Researcher: The target is a GFA family protein from Hyphomonadaceae: MKTFTGGCQCGAVRYEVDGPLHFSAICHCPSCRKSAGAPMVGWVMFEQARLRCDRKGVTGFASSDGVMRSFCATCGTSLFFEADYLPGLVDITAESLDAPYPEVLPQAQIWTAHETESVKALAGMARFEALPPQS

The starting binder is a nanobody: QVQLVESGGGLVQAGGSLRLSCAASGSLGGPIGMGWYRQAPGKERELVAAIIPYVDLTYYADSVKGRFTISRDNAKNTVYLQMNSLKPEDTAVYYCAAIKHPPLFRYWGQGTQVTVSS

Predicted complex (target, then binder):
């Protein structure tokens, strides 16, 4: 199985995880949005037993009964989602992975009932390859 | 609201089999997962088996692996627990559970007694 690597922005937390990858999705739920400060969050599901991470630099928040959201204690990068209803599994934030891995391309969008108006409007927004030009 | 209706419990001799059923109904909006817990007298409620949402995976507690099988009939919104090679230590009240999101909340059935005699 392929090994995936990743970590937080500041480098204090690093991880390796072996496949198989079980699910890759973009989540629109309010809890994910608030937790990451983002309009939607990409997740990649692996088995907990295949994840290798020294968790000394990791802290967490119990956002619901039986749910733990983990992030870097230094820089705040969101890393892991673990839940009692997903025993033996861990969701890893897609954007905490080191490389664009073709395997992590989202297979689905979930909780689109909570999709923000900003996300719905993306196709109609002005696009700039960098900062917008000065007027 | 989620309503869970369990059936299939009873008294059985060691080495026997039982099949539990749990039908989910009500204004769910679709539960994202279903599973079985059990609670023996004086013990904490423990997860026995679960169907993991959005993937073709199941979970089993080590104490029941190879003996119990969870399955789901999506058309009937029903999960089953086939319990084979039952042991006296399997004696417990078995609870069906369903997970709803958002917010994440676990719903419980009223439980069904399984008693395994030696």
């Amino acid at each position: 199985m392929k090994t995936f690597t990743g970590g937080c922005q500041c480098g204090a937390v690093r991880y390796e995880v072996d496949g198989p990858l079980h699910f890759s999705a973009i989540c629109h739920c309010p809890s994910c949005r608030k937790s990451a400060g983002a309009p939607m969050v990409g997740w990649v599901m692996f088995e907990q037993a295949r994840l290798r991470c020294d968790r000394k630099g990791v802290t967490g928040f119990a956002s619901s009964d039986g749910v733990m959201r983990s992030f870097c204690a230094t820089c705040g990068t969101s890393l892991f989602f673990e839940a009692d209803y997903l025993p033996g599994l861990v969701d890893i934030t897609a954007e905490s992975l080191d490389a664009p891995y073709p395997e992590v391309l989202p297979q689905a969008q979930i909780w689109t009932a909570h999709e923000t108006e900003s996300v719905k409007a993306l196709a109609g927004m002005a696009r700039f390859e960098a900062l917008p030009p000065q007027s | 609201q989620v309503q869970l209706v369990e059936s299939g419990g009873g008294l059985v001799q060691a080495g026997g089999s039982l099949r539990l059923s749990c039908a989910a109904s009500g204004s769910l909006g679709g539960p994202i997962g279903m599973g079985w817990y059990r609670q023996a007298p004086g013990k904490e409620r423990e997860l026995v088996a679960a169907i993991i949402p959005y993937v073709d995976l199941t979970y089993y507690a080590d104490s029941v692996k190879g003996r119990f099988t969870i399955s789901r009939d999506n058309a009937k919104n029903t999960v089953y627990l086939q319990m084979n090679s039952l042991k006296p230590e399997d004696t417990a009240v078995y609870y069906c559970a369903a997970i709803k999101h958002p917010p994440l909340f676990r719903y419980w059935g009223q439980g069904t007694q399984v008693t395994v005699s030696s």

Where do they meet?

Modeller: At target strand residues including H22, F23, M45 and L89, and at loops bearing C29, D65, D84 to G88, W111 and H114. Numbering is sequential along each chain, with no antibody scheme. Every structure and binding verdict here is computed, not measured. Each mutant alters the template, the best binder so far.

Researcher: Binder P102, in CDR3, rests on target W111 and H114. With P102I swapped in, does the binder hold on any differently?

Modeller: Not really; predicted binding is about the same. Isoleucine keeps both partners and reaches target C29 and P30, but the extra contact brings no clear benefit. The template stays.

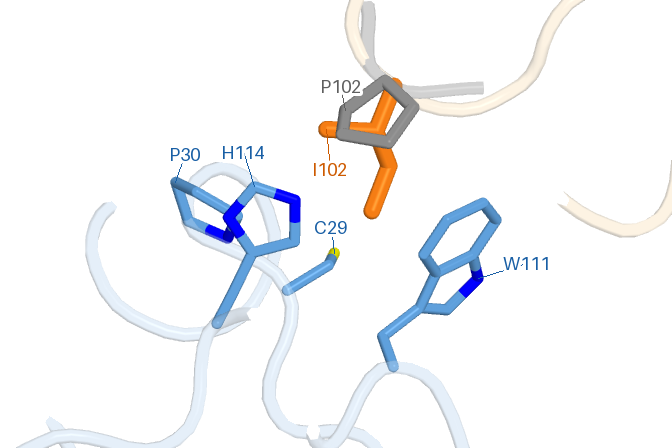
P102I near target C29, P30, W111 and H114, with the old side chain gray, the new one orange and the target blue. Throughout, dashed lines are the polar contacts of just the one model drawn; the discussion ignores those that don't recur across predictions.

Researcher: In CDR2, L57 touches target H22 and L89, and Y59 touches target P87. Is L57Y with Y59V a downgrade?

Modeller: Yes, a predicted downgrade, with no reliable bound structure. Tyrosine may crowd position 57, or valine may fall short of target P87; the pair can't tell us which.

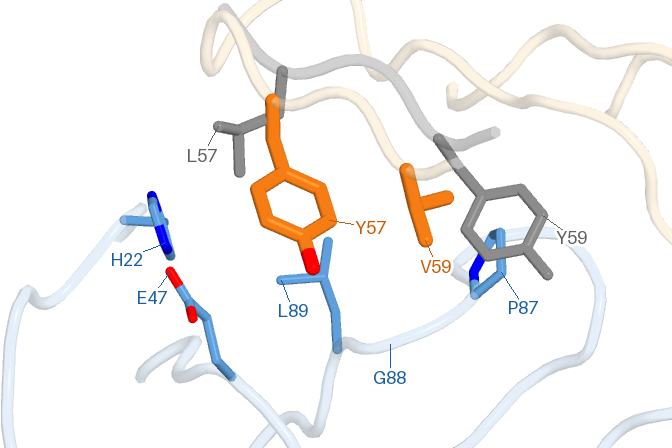
L57Y and Y59V with target H22, P87 and L89.

Researcher: Also in CDR2, I52 lies against target L86, P87 and L89, and Y54 against target F23. Briefly: I52L plus Y54D, and binding?

Modeller: They impair it, by prediction, and the binder's placement becomes uncertain. Aspartate puts a charge beside a nonpolar ring, a plausible cost, though leucine's different branching could also matter.

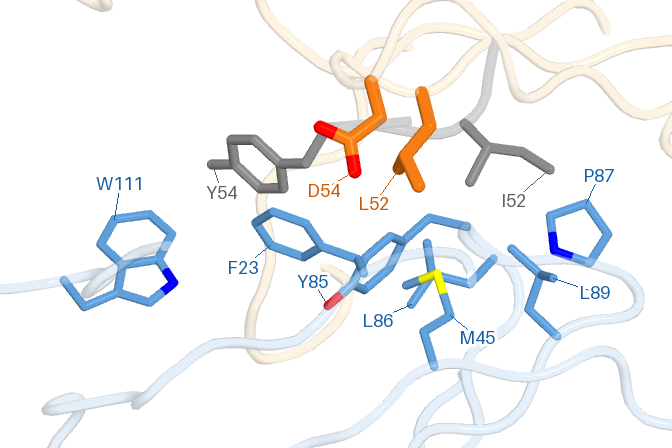
I52L and Y54D overlaid on the template's pose, near target F23, L86, P87 and L89.

Researcher: CDR2's P53 contacts target Y85 and L86, while V55 contacts target F23 and M45. True or false: P53S with V55F changes binding very little.

Modeller: False; modelled binding deteriorates, and no convincing complex emerges. Serine may loosen a loop that proline braces, and phenylalanine may be too large for valine's place.

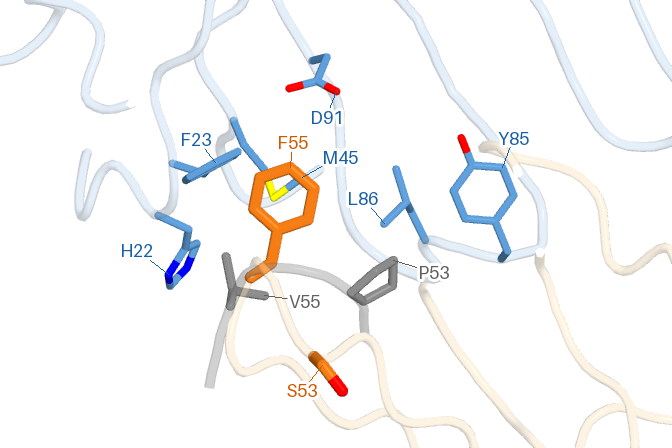
P53S and V55F overlaid on the template's pose, near target F23, M45, Y85 and L86.

Researcher: Y54 meets target F23, and CDR3's H101 meets target C29 and W111. Is Y54A with H101S bad news for binding?

Modeller: Yes, bad news in the prediction, with no dependable pose. Both mutations replace rings with small side chains, so lost packing is a likely cause, at either position or both.

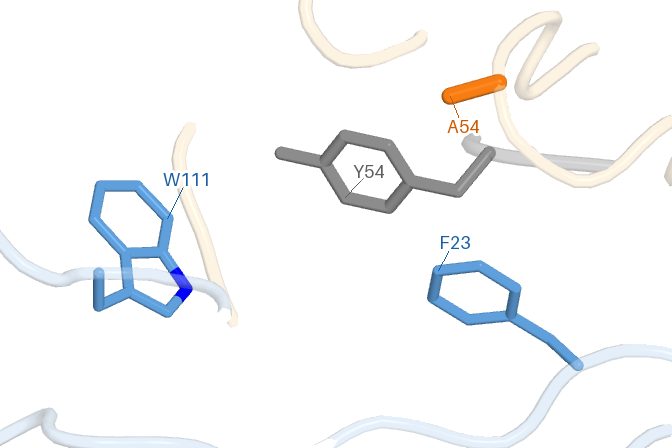
Y54A overlaid on the template's pose, near target F23 and W111.

Researcher: Might Y54N alone, changing that neighbour of target F23, be expected to bind more poorly?

Modeller: Yes, poorer binding is expected, and the docking is uncertain. This isolates position 54. Aspartate, alanine and asparagine all lack tyrosine's broad aromatic face, which is probably what suits target F23.

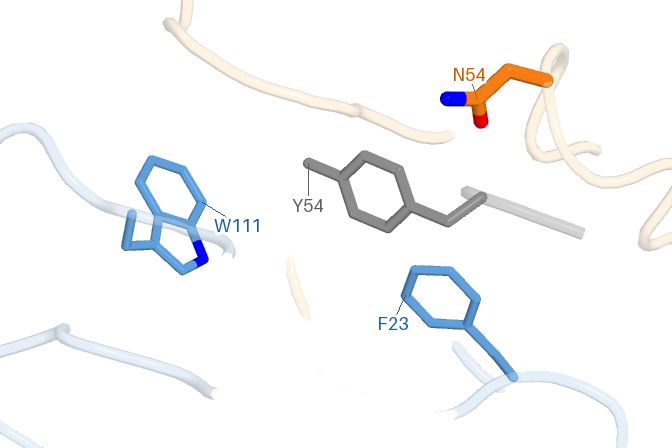
Y54N overlaid on the template's pose, near target F23 and W111.

Researcher: V55 sits against target F23 and M45. Does swapping in V55Y change the binder's hold?

Modeller: Yes, its predicted hold weakens, leaving no trustworthy pose. Together with the phenylalanine mutant, this suggests that the spot fits a compact side chain better than a ring.

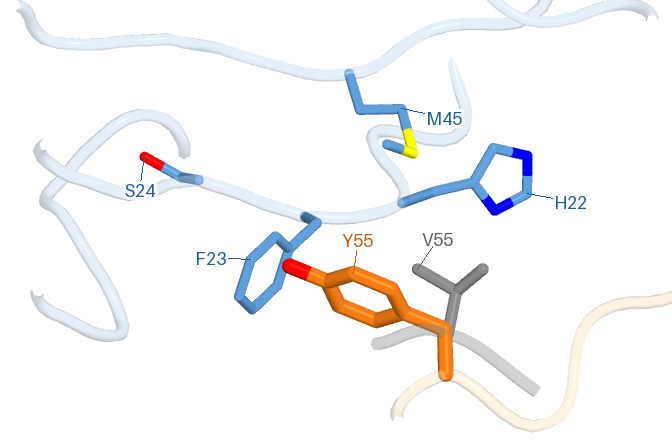
V55Y overlaid on the template's pose, near target F23 and M45.

Researcher: Now V55M, at that same spot, with I99K in CDR3, where isoleucine touches target Y85. Should that count as a downgrade?

Modeller: Yes, a computed downgrade, again without a settled complex. Methionine is longer than valine, and lysine brings charge to a nonpolar contact. Either could be responsible. The starting design remains the template.

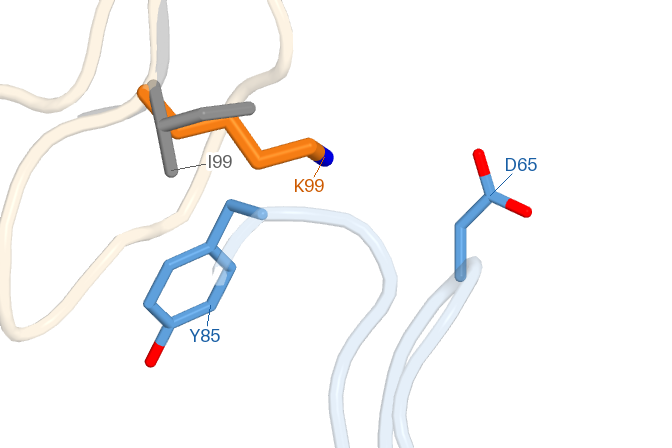
I99K overlaid on the template's pose, near target D65 and Y85.

Researcher: CDR1's G29 has no steady target contact, and H101 touches target C29 and W111. Briefly: G29S plus H101P?

Modeller: They improve predicted binding, and this becomes the template. S29 still has no steady partner, while P101 now packs against target Y85. Binder P102 also gains target Y85 and binder Y59 gains G88, though binder L104 loses V67. Proline may stiffen CDR3 in a useful shape, but serine's share can't be separated.

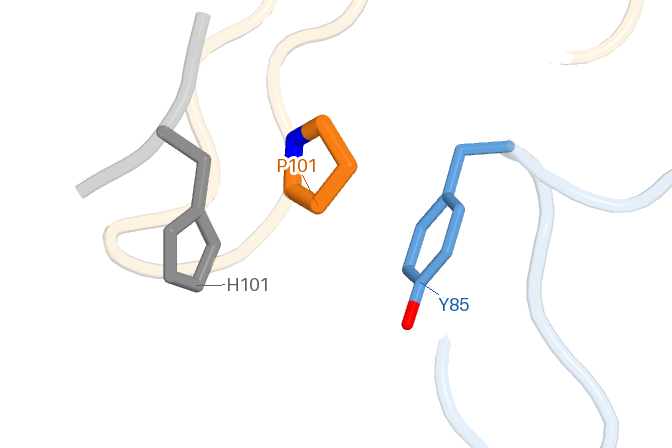
H101P near target Y85, with the old binder overlaid on the new pose.

Researcher: In this template, CDR1's G33 has no steady contact, I99 touches target D84 and Y85, and P102 touches target Y85 and W111. True or false: G33T, I99V and P102I together change little.

Modeller: False; predicted binding improves, and all three are carried forward. T33 packs on target Y85 and hydrogen-bonds to its backbone. V99 keeps only Y85, and I102 meets target C29 and W111. Binder P101 gains target W111, while binder P53 loses Y85 and binder Y59 loses G88. Threonine's new bond is an appealing explanation, but no mutant isolates it.

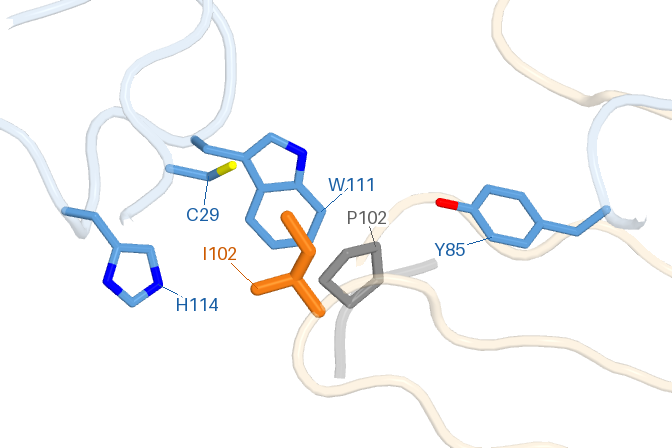
P102I with target C29, Y85, W111 and H114.

Researcher: CDR3's R106 forms salt bridges with target D65 and D84 and a hydrogen bond to D65's backbone. Is R106H bad news?

Modeller: Yes, very bad: predicted binding is far worse. Histidine only grazes the two aspartates. Being shorter and mostly uncharged, it probably cannot replace arginine's reach or its pairing with both acids.

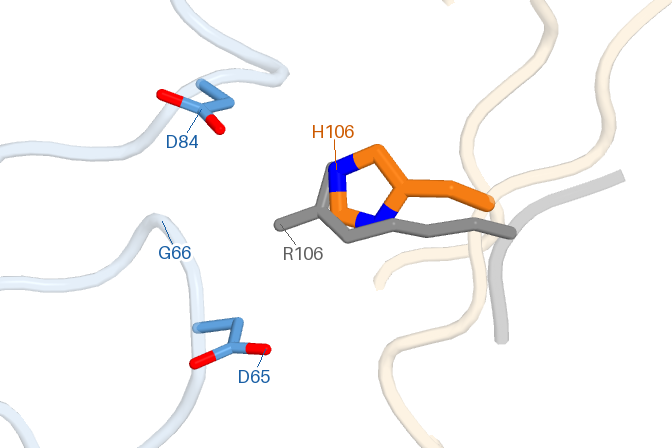
R106H with target D65, G66 and D84.

Researcher: L57 touches target H22 and L89. In CDR3, P103 has no steady contact and L104 touches target Y85. Might L57I, P103N and L104D together bind more poorly?

Modeller: Yes, much poorer binding is expected, with no credible pose. Aspartate near target D65 could be repelled, and losing proline could slacken the loop, but the three effects are entangled.

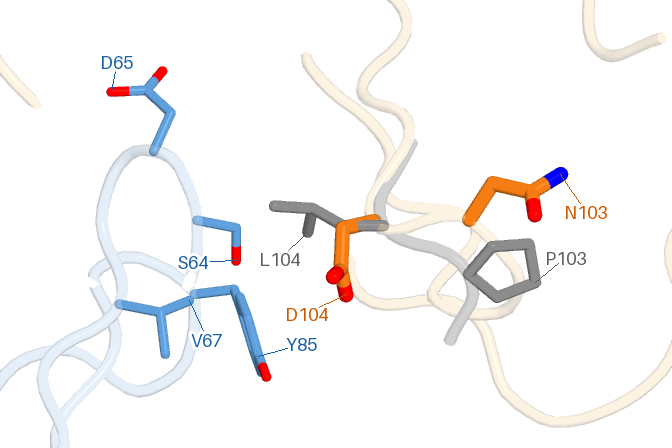
P103N and L104D overlaid on the template's pose, near target S64, D65 and Y85.

Researcher: If only L104Q is swapped in, replacing the leucine against target Y85, is the hold any different?

Modeller: Not really; it is modelled as about equal. Glutamine leaves Y85, packs on target D65 and hydrogen-bonds to target S64 and the D65 backbone. Binder R106 also gains packing on D65. Polar contacts seem to offset the lost nonpolar one, and the template keeps leucine.

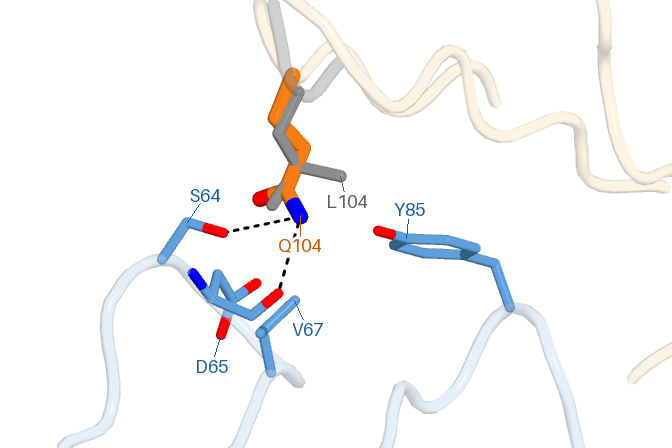
L104Q with target S64, D65, V67 and Y85.

Researcher: I52 contacts target L86, P87 and L89, and R106 pairs with target D65 and D84. Is I52S with R106H a downgrade?

Modeller: Yes, a large predicted downgrade, and the binder has no reliable placement. R106H is already very costly alone, so serine's part is unclear, though it would cover that nonpolar patch poorly.

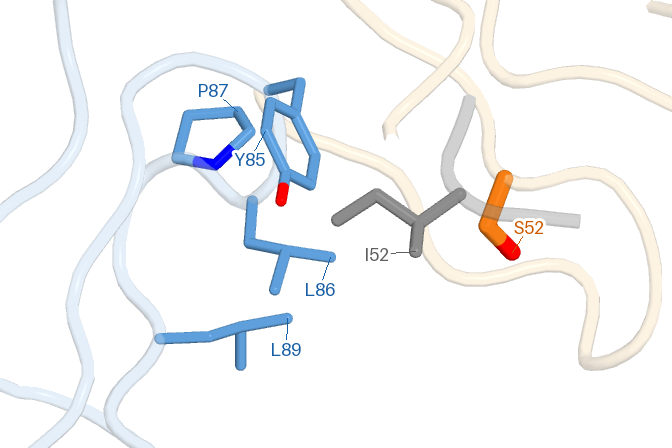
I52S overlaid on the template's pose, near target L86, P87 and L89.

Researcher: T33 bonds to and packs on target Y85, I52 lies on target L86, P87 and L89, and I102 touches target C29 and W111. Briefly: T33V, I52S and I102F?

Modeller: They severely impair computed binding, and the complex is unresolved. Valine lacks threonine's hydroxyl, serine offers less nonpolar surface, and phenylalanine adds bulk. Any of these might contribute.

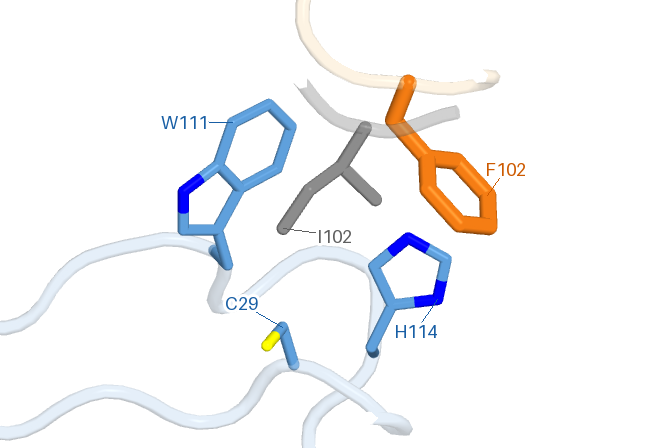
I102F overlaid on the template's pose, near target C29, W111 and H114.

Researcher: Back to L104, against target Y85. True or false: L104D alone changes binding very little.

Modeller: False; predicted binding deteriorates, so the template stands. Aspartate lies against target D65 instead. Binder R106 loses its backbone hydrogen bond there and binder P101 loses target W111, although binder Y59 regains G88. Since neutral glutamine is tolerated, the likely trouble is a negative charge beside another.

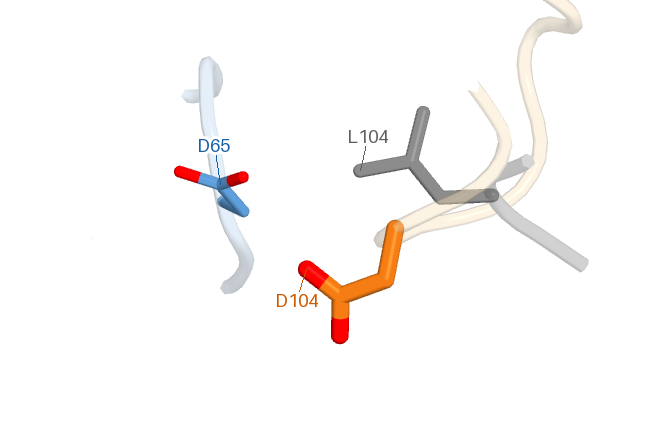
L104D near target D65, with the old binder overlaid on the new pose.

Researcher: G30, in CDR1, has no steady target contact. Is G30N bad news for binding?

Modeller: No, very good news: predicted binding is far better, making this the template. N30 has no steady partner either, so its own contacts don't explain the gain. Binder I32 picks up target Y85 and L86, and binder L104 picks up D65. Replacing a flexible glycine may help position CDR1.

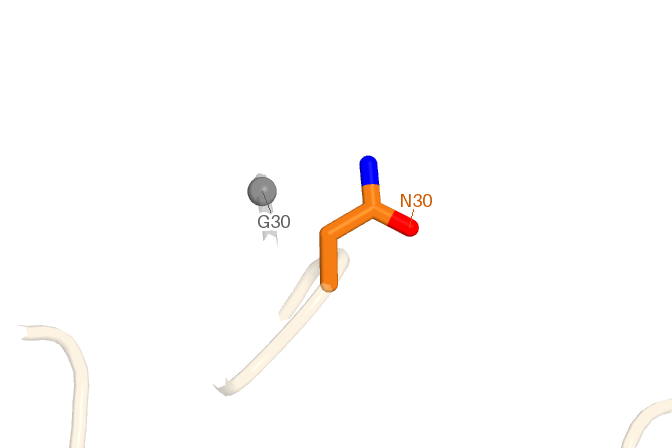
G30N, with no target residue close enough to be drawn.

Researcher: Which design is best overall?

Modeller: That one, carrying G29S, G30N, G33T, I99V, H101P and P102I. It is predicted to bind far better than the start, with a confidently modelled interface: QVQLVESGGGLVQAGGSLRLSCAASGSLSNPITMGWYRQAPGKERELVAAIIPYVDLTYYADSVKGRFTISRDNAKNTVYLQMNSLKPEDTAVYYCAAVKPIPLFRYWGQGTQVTVSS

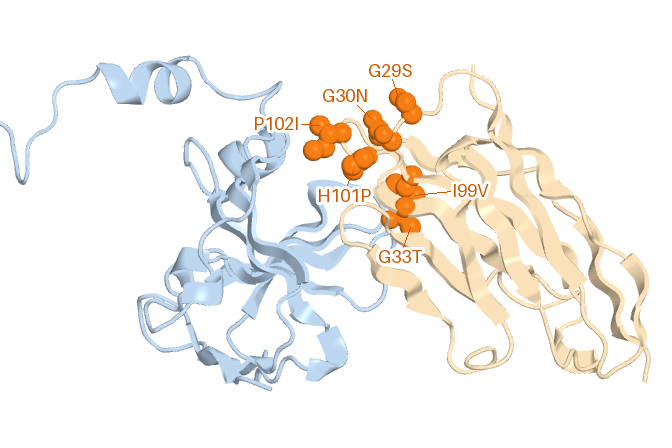
The final complex, with the target pale blue, the binder pale orange and the changed side chains as orange spheres.

Researcher: What does this target want from a binder?

Modeller: The predictions favor surrounding target Y85 with compact, largely nonpolar side chains: binder I32, T33, V99, P101 and L104, with threonine also bonding to the target backbone. Binder P101 and I102 cover target W111. The acidic pair D65 and D84 favors a long, positive arginine at binder 106, with leucine or glutamine nearby at 104.

In CDR2, they favor aromatic Y54 against target F23 and compact V55 against F23 and M45. Binder I52, L57 and Y59 add nonpolar packing on target L86, L89 and P87, though they are only ever changed in combinations. In CDR1, asparagine is favored over glycine at 30, despite having no steady contact.

The predictions argue against histidine at binder 106, negative charge at 104, a small polar residue at 54 and a bulky ring at 55.